# Editing a nanobody against a DUF47 family protein

The target is a DUF47 family protein from Methanomicrobia.

Target sequence: MREEKKEKKVSEIFLKTVNSFYKESATIFKECDEILDNYKKGKDITDDLNAFKLRRPSIFALIDGIFHKEVDLEDKLDRAGIEEEKREKMREFKNRFAGLSDEIDLFVLAELGIGI

Starting nanobody, numbered sequentially rather than by an antibody scheme: QVQLVESGGGLVQPGGSLRLSCAASGFPVEDANMYWVRQAPGKGPEWLSHMKGGDGRTKYTDSVKGRFTISRDNAKNTLYLQMNSLKPDDTAVYYCVAVDRSDGPTFYWGQGTQVTVSS

Predicted structure:
């Protein structure tokens, strides 16, 4: 994909989001563990994902980036000088919650009007 | 510049088969998440299947699982949908969709190809 965004510098919102993700990681992991457990039990997790996004909209966007925008996320992390410890937490999240990757993708499609 | 062009639609009897093609340009087909979406008359668009960029992992909606197969040919930069055991309810315009998720989802749509399943 050709990138035409006017991202000239890393936004303050992105920096705050990364720091919040790291600081709140124990709670975020616990909430996502519950969502993943529900998914593994065959439950519809649409309401769980919607509730998570309403509570944590910027963190939800970061999580979407962890699964689906990895190259661009690494570029932003590099330009922002984000510490390796925080990057390791993001990689830990990606590995632990890989089972939600497709469901998050489909959730975003549904929000854009594509029936799932 | 990104372009998606679908082909392979047409008129087919129930139980028949069609193979749809989506020729992609402006990006390698294996670098993006690729989707098949259809829109039946008077209905909203419906996701059918996708193939993830990179590893090529696939998923299908329940109504087409076992009948439709998504695939790609990286050398031809083309995505395919093999449709078997077609039913009248499969009548729709079929779209190929690519998603650029750099800073937010940008959806690129082809013009669509008509599939009509009718006696």
């Amino acid at each position: 994909m050709r990138e035409e965004k006017k991202e000239k510098k890393v936004s303050e919102i992105f920096l705050k989001t990364v720091n919040s993700f790291y600081k709140e990681s124990a709670t975020i992991f616990k909430e996502c563990d519950e969502i993943l457990d529900n998914y593994k039990k065959g439950k519809d997790i649409t309401d769980d994902l919607n509730a998570f996004k309403l509570r944590r909209p910027s963190i939800f966007a970061l999580i979407d980036g962890i699964f689906h925008k990895e190259v661009d996320l690494e570029d932003k992390l590099d330009r922002a000088g984000i510490e390796e410890e925080k990057r390791e937490k993001m990689r830990e999240f990606k590995n632990r919650f890989a089972g939600l990757s497709d469901e998050i993708d489909l959730f975003v499609l549904a929000e854009l009007g594509i029936g799932i | 510049q990104v372009q998606l062009v679908e082909s392979g639609g047409g008129l087919v009897q129930p139980g028949g088969s069609l193979r749809l093609s989506c020729a992609a340009s402006g990006f390698p087909v294996e670098d993006a998440n690729m989707y098949w979406v259809r829109q039946a008359p008077g209905k909203g668009p419906e996701w059918l299947s996708h193939m993830k960029g990179g590893d090529g992992r696939t998923k299908y909606t329940d109504s087409v699982k076992g009948r439709f197969t998504i695939s790609r040919d990286n050398a031809k930069n083309t995505l395919y949908l093999q449709m078997n055991s077609l039913k009248p309810d499969d009548t729709a315009v079929y779209y190929c969709v690519a998603v650029d998720r750099s800073d937010g989802p940008t959806f690129y749509w082809g013009q669509g190809t008509q599939v009509t399943v009718s006696s």

All structures here are predicted, and each outcome comes from comparing computed interface scores, not from measurement.

## Variant 1: R57S

Replacing Arg57 in the binder's CDR2 loop with serine gives a variant that is inferior by the score. The edit exchanges a long, positively charged side chain for a short, neutral one. Neither sequence is placed reliably on the target, so contacts cannot explain the difference. The starting design remains the parent sequence, on which edits are made and judged.

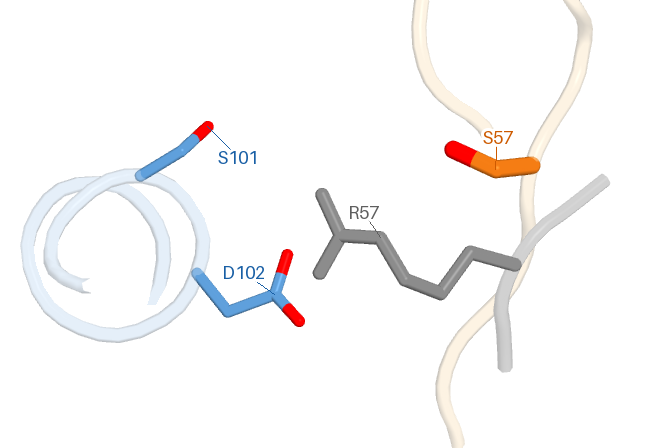
R57S beside target Ser101 and Asp102, with the old side chain in gray, the new one in orange and target residues in blue. Dashes in these pictures mark polar contacts in a single prediction; the discussion ignores those that don't recur across predictions.

## Variant 2: Y35M

Methionine in place of Tyr35, in the binder's CDR1, is also inferior by the score. A flexible, nonpolar chain replaces an aromatic ring and its hydroxyl. The binding geometry is uncertain both before and after, which leaves the cause open. Tyrosine is retained.

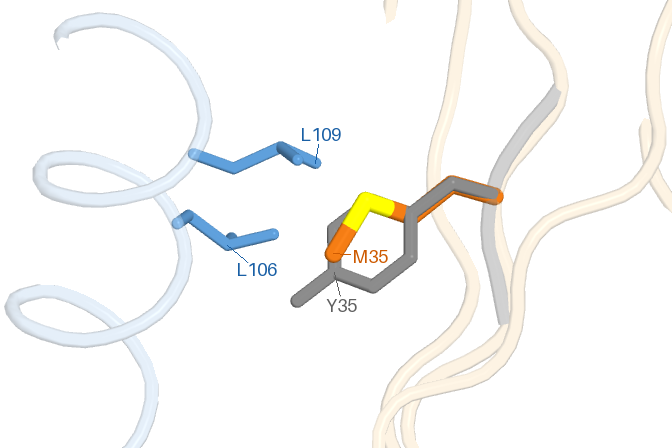
Y35M with target Leu106 and Leu109, the old binder laid onto the new pose.

## Variant 3: V99I

Changing Val99 in the binder's CDR3 to isoleucine proves superior by the score. The nanobody now takes up a well-defined position, with Ile99 resting against target Leu109. Both side chains are branched and hydrophobic, but isoleucine is one carbon longer, and that reach plausibly helps seat the loop on the target helix. V99I becomes part of the parent sequence.

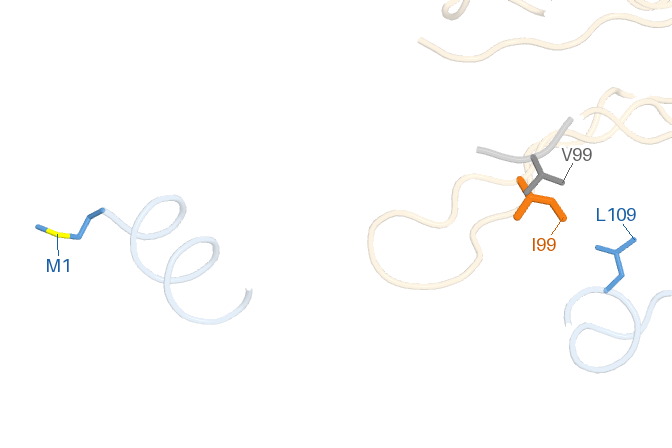
V99I shown with target Met1 and Leu109.

## Variant 4: H50Y

With tyrosine replacing His50 in CDR2, the variant is far inferior by the score. In the parent sequence, the histidine only grazes target Asp102, Asp105 and Leu106, and after the edit the complex has no dependable arrangement. Light contact need not mean spare room: the larger ring may crowd this part of the interface. The edit is discarded.

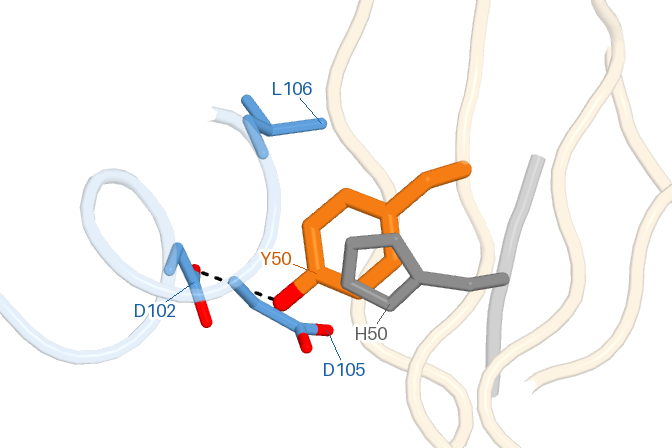
H50Y near target Asp102, Asp105 and Leu106.

## Variant 5: R101Y

Exchanging Arg101 of CDR3 for tyrosine is inferior by the score. The arginine forms salt bridges with target Asp64 and Asp105, lies against target Asp64, His68, Lys69 and Val108, and has a backbone hydrogen bond to that lysine. With tyrosine, the binder's placement becomes uncertain. A neutral ring probably cannot replace a positive charge between acidic residues, and Arg101 stays.

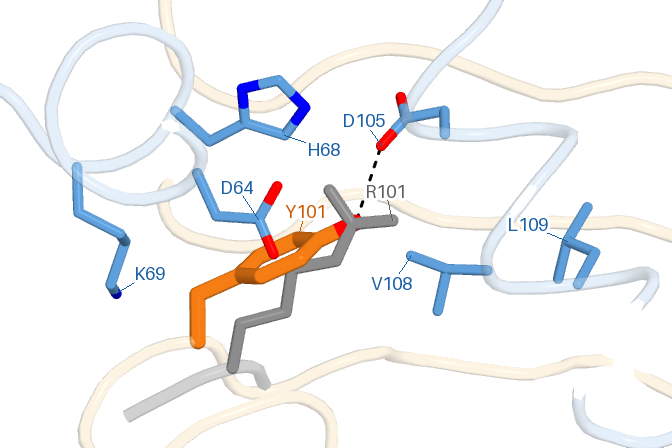
R101Y among target Asp64, His68, Lys69, Asp105, Val108 and Leu109.

## Variant 6: Y35F

The variant with phenylalanine at CDR1 position 35 is inferior by the score. Binder Tyr35 hydrogen-bonds to target Asp105 and sets its ring against that residue and target Leu109. Phenylalanine lacks only the hydroxyl, yet the prediction no longer settles on a binding mode. This suggests that the hydrogen bond helps position the binder. The parent sequence is unchanged.

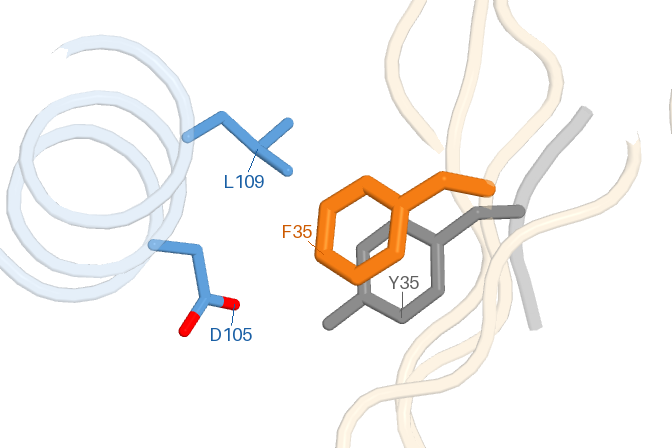
Y35F beside target Asp105 and Leu109.

## Variant 7: Y35V

Valine at the same binder position is likewise inferior by the score. It has neither the hydroxyl that bonds to target Asp105 nor the broad ring that meets target Leu109. Those losses may be why no trustworthy complex emerges, and Tyr35 is kept.

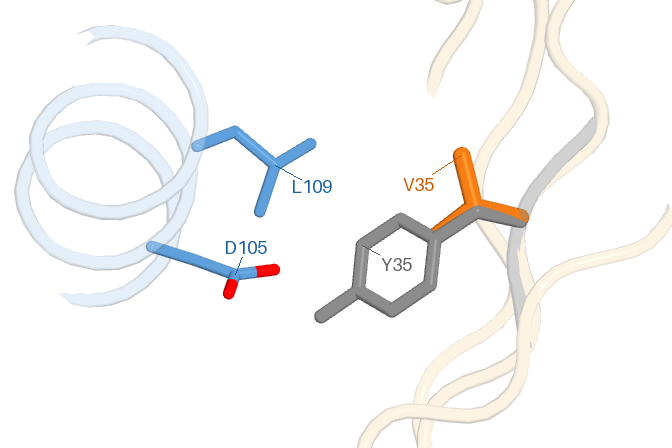
Y35V with target Asp105 and Leu109, the variant laid onto the earlier design's pose.

## Variant 8: K52Y

Substituting tyrosine for Lys52 in CDR2 makes the design far inferior by the score. The lysine forms a hydrogen bond with target His68 and a salt bridge with target Asp102, whereas the tyrosine variant cannot be placed with confidence. A slender, charged chain seems to suit this polar patch much better than a rigid ring. Lys52 remains.

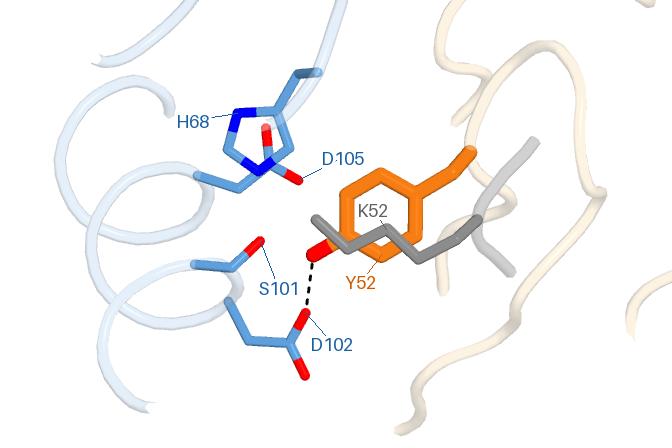
K52Y near target His68, Ser101, Asp102 and Asp105.

## Variant 9: R57S

The CDR2 edit R57S, now made alongside Ile99, is again inferior by the score. This time the parent sequence offers an explanation, because its Arg57 forms a salt bridge with target Asp102. Serine is uncharged and much shorter, and the variant's orientation is unresolved. Loss of the charge pair is the likely cause, and the edit is dropped.

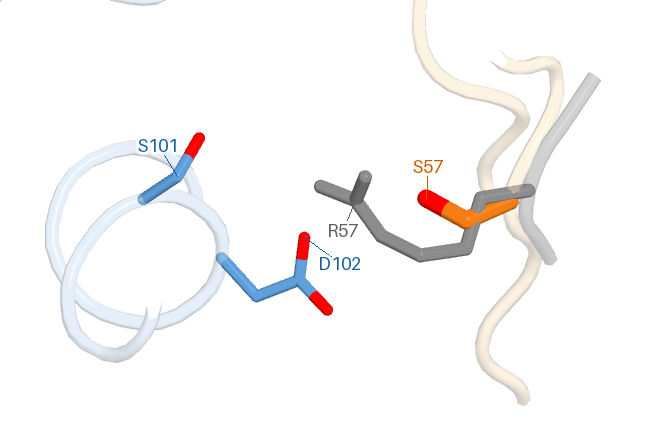
R57S shown with target Ser101 and Asp102.

## Variant 10: P105L

Leucine in place of Pro105 in CDR3 is about level with the parent sequence by the score. Proline contacts target Val108 and Leu112, while leucine keeps only Val108. Elsewhere, binder Trp47, Arg101 and Phe107 lose touch with target Ile116, Val108 and Ile114, respectively. The contacts do not explain why the score holds steady. With no gain, proline stays.

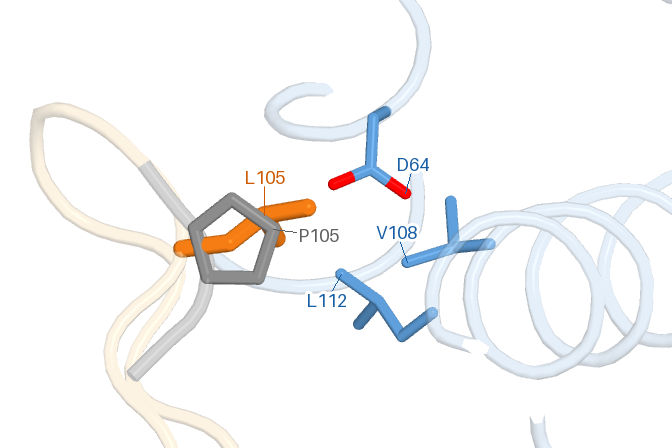
P105L beside target Asp64, Val108 and Leu112.

## Variant 11: H50T

Threonine replacing His50 in CDR2 is superior by the score. Where histidine brushes target Asp102, Asp105 and Leu106, threonine makes only faint contact with Asp105. Binder Phe107 gains contact with target Leu109, while binder Lys59 and Arg101 part from target Leu106 and Val108, respectively.

Taken with the tyrosine result, this suggests that a smaller residue at position 50 lets the surrounding interface settle more favorably. H50T joins V99I in the parent sequence.

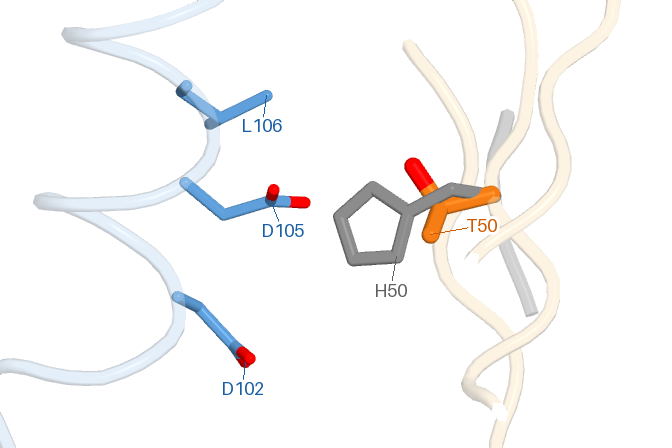
H50T near target Asp102, Asp105 and Leu106.

## Variant 12: Y35F

On the updated parent sequence, the CDR1 edit Y35F is still inferior by the score. The ring stays against target Asp105 and Leu109, but its hydrogen bond to Asp105 is gone. That aspartate instead gains a hydrogen bond from binder Asn33 and a salt bridge with binder Lys52, and binder Pro45 meets target Ile114.

Meanwhile, binder Ile99 loses target Leu109, and binder Pro105 loses target Val108 and Leu112. The new interactions apparently do not repay the missing hydroxyl and looser CDR3 packing, so tyrosine is kept.

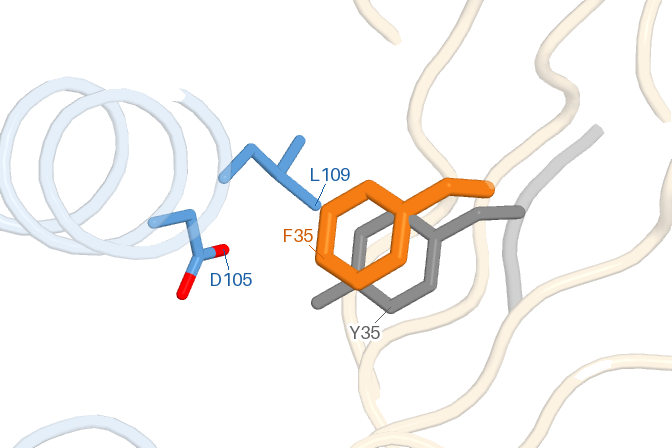
Y35F shown with target Asp105 and Leu109.

## Variant 13: F107W

Enlarging Phe107 in CDR3 to tryptophan yields a variant inferior by the score. Phenylalanine touches target Leu109, Leu112 and Ile114, but tryptophan retains only Leu112. The larger ring probably fits this hydrophobic surface less well, so added bulk brings less contact. The edit is not carried forward.

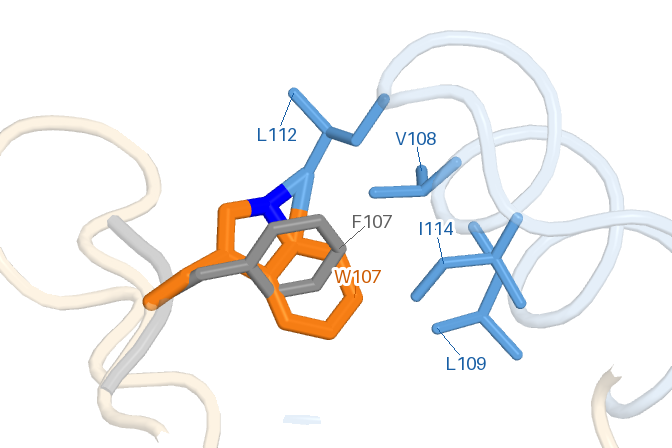
F107W among target Val108, Leu109, Leu112 and Ile114.

## Variant 14: R57L

By the score, leucine at CDR2 position 57 is inferior to arginine. The salt bridge to target Asp102 disappears, leucine finds no consistent partner, and binder Phe107 loses target Leu109. Both a small polar residue and a hydrophobic one have now fallen short here, which points to the value of arginine's charge and reach. Arg57 stays.

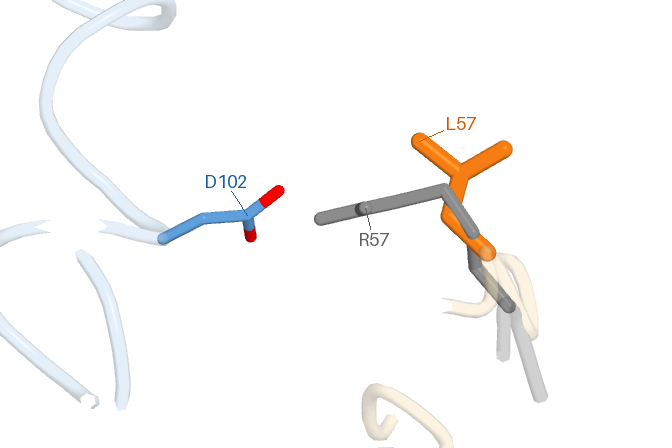
R57L beside target Asp102.

## Variant 15: R101H

Converting Arg101 of CDR3 to histidine is inferior by the score. Histidine hydrogen-bonds to target Asp64 and remains against it and target Lys69. However, the salt bridges to target Asp64 and Asp105 are lost, along with the His68 contact and the backbone bond to Lys69. Binder Phe107 also separates from target Leu109 and Ile114. Shorter and mostly neutral, histidine appears unable to span the aspartates, and arginine is retained.

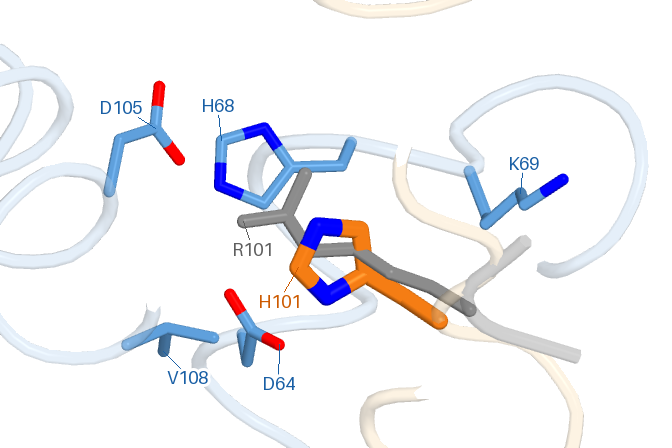
R101H among target Asp64, His68, Lys69, Asp105 and Val108.

## Variant 16: Y35Q

Glutamine in place of Tyr35 in CDR1 is far inferior by the score. Tyrosine's defined contacts with target Asp105 and Leu109 give way to an unreliable complex. Glutamine can donate hydrogen bonds, but it is flexible and has no ring. The edits at this position together suggest a need for a hydroxyl held on a rigid aromatic frame. The parent sequence stands.

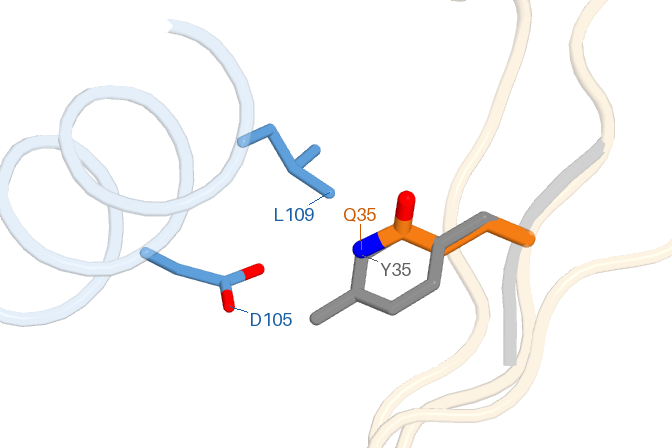
Y35Q with target Asp105 and Leu109, the variant superimposed on the earlier design's pose.

## Variant 17: I99V

Returning Ile99 in CDR3 to valine is inferior by the score. Valine makes no persistent contact where isoleucine reaches target Leu109, and binder Phe107 loses target Ile114. The reversal supports the inference that the extra carbon matters, even with Thr50 present. Isoleucine is kept.

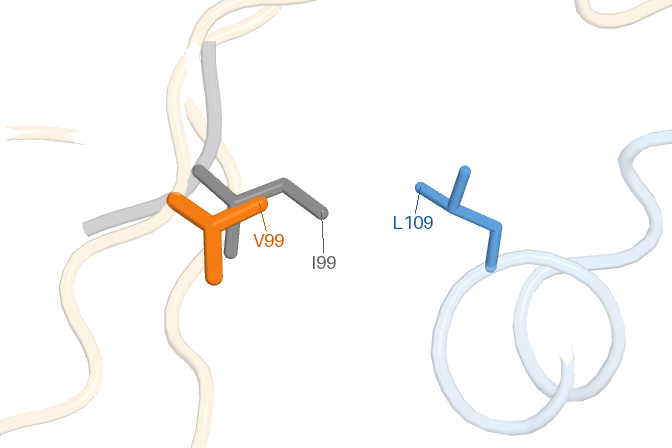
I99V beside target Leu109.

## Variant 18: F107A

Reducing Phe107 in CDR3 to alanine yields a variant far superior by the score. The ring's contacts with target Leu109, Leu112 and Ile114 shrink to a glancing touch on Leu112. In exchange, binder Ile99 gains contact with target Leu112, and binder Asn33 hydrogen-bonds to target Asp105.

A residue can make contacts and still hinder the overall fit. Phenylalanine may keep its neighbors from seating well, a reading that also suits the tryptophan result. F107A enters the parent sequence.

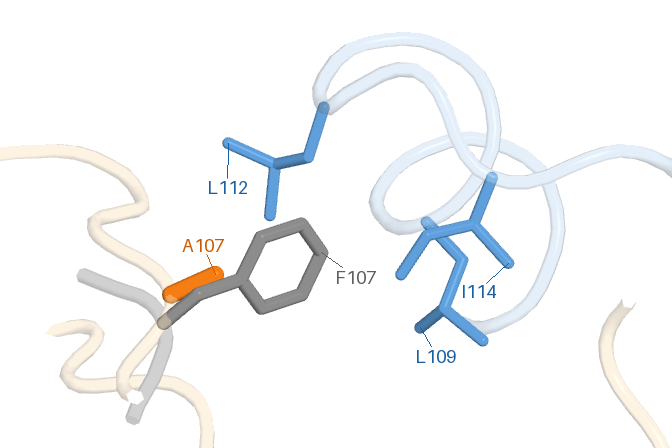
F107A near target Leu109, Leu112 and Ile114.

## Variant 19: P105Y

With tyrosine replacing Pro105 in CDR3, the design is superior by the score. Tyrosine preserves proline's contacts with target Val108 and Leu112, and also lies against target Asp64 and hydrogen-bonds to it. It plausibly suits this boundary between nonpolar and acidic surfaces because it can engage both, whereas leucine offers no polar group. The edit is kept.

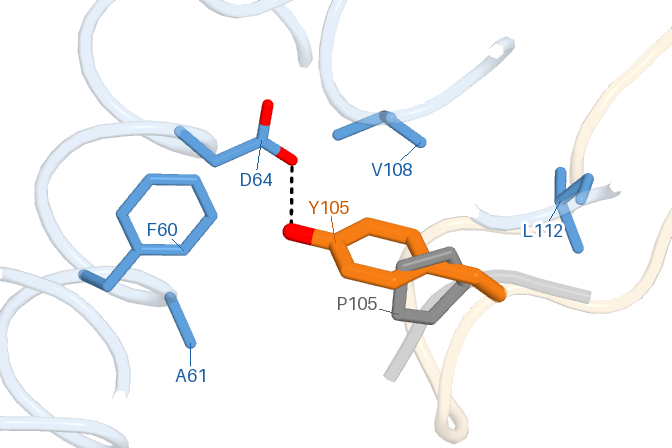
P105Y among target Phe60, Ala61, Asp64, Val108 and Leu112.

## The resulting design

Variant 19 is the best design overall, carrying H50T, V99I, P105Y and F107A. It is far superior to the starting design by the score, and its interface is predicted with confidence.

Final sequence: QVQLVESGGGLVQPGGSLRLSCAASGFPVEDANMYWVRQAPGKGPEWLSTMKGGDGRTKYTDSVKGRFTISRDNAKNTLYLQMNSLKPDDTAVYYCVAIDRSDGYTAYWGQGTQVTVSS

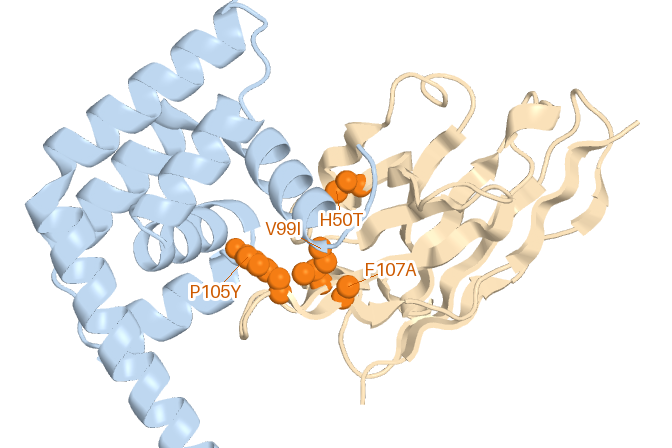
The whole final complex, with the target in pale blue, the binder in pale orange and side chains that differ from the start as orange spheres.

## What this target wants from a binder

The predictions favor positive charges and hydrogen-bond donors opposite the acidic parts of the target's helices. Binder Arg101 bridges target Asp64 and Asp105, and binder Arg57 pairs with target Asp102. In the final complex, binder Lys52 hydrogen-bonds to target His68, Ser101 and the backbone of Phe67. Binder Asn33 bonds to target His68 and Asp105, and binder Asp103 pairs with target Lys6, although no edit tests either position.

Where acidic and hydrophobic surfaces meet, the predictions favor tyrosine. Binder Tyr35 and Tyr105 each hydrogen-bond to an aspartate while covering nearby nonpolar side chains. At binder position 99, isoleucine supplies the reach to target Leu109 and Leu112.

The modelled framework, also untested by edits, holds the target's terminal loop. Binder Val37 and Trp109 contact target Ile114, and binder Trp47 lies against target Leu106, Leu109 and Ile116. Binder Pro45 and Trp47 form main-chain hydrogen bonds with target Gly115.

Binder positions 50 and 107 score best with small residues, threonine and alanine respectively, which probably leave room for the rest of the interface. For predicted binding, the things to avoid are bulky rings at those positions, loss of positive charge at 52, 57 or 101, a shorter side chain at 99, and replacement of Tyr35.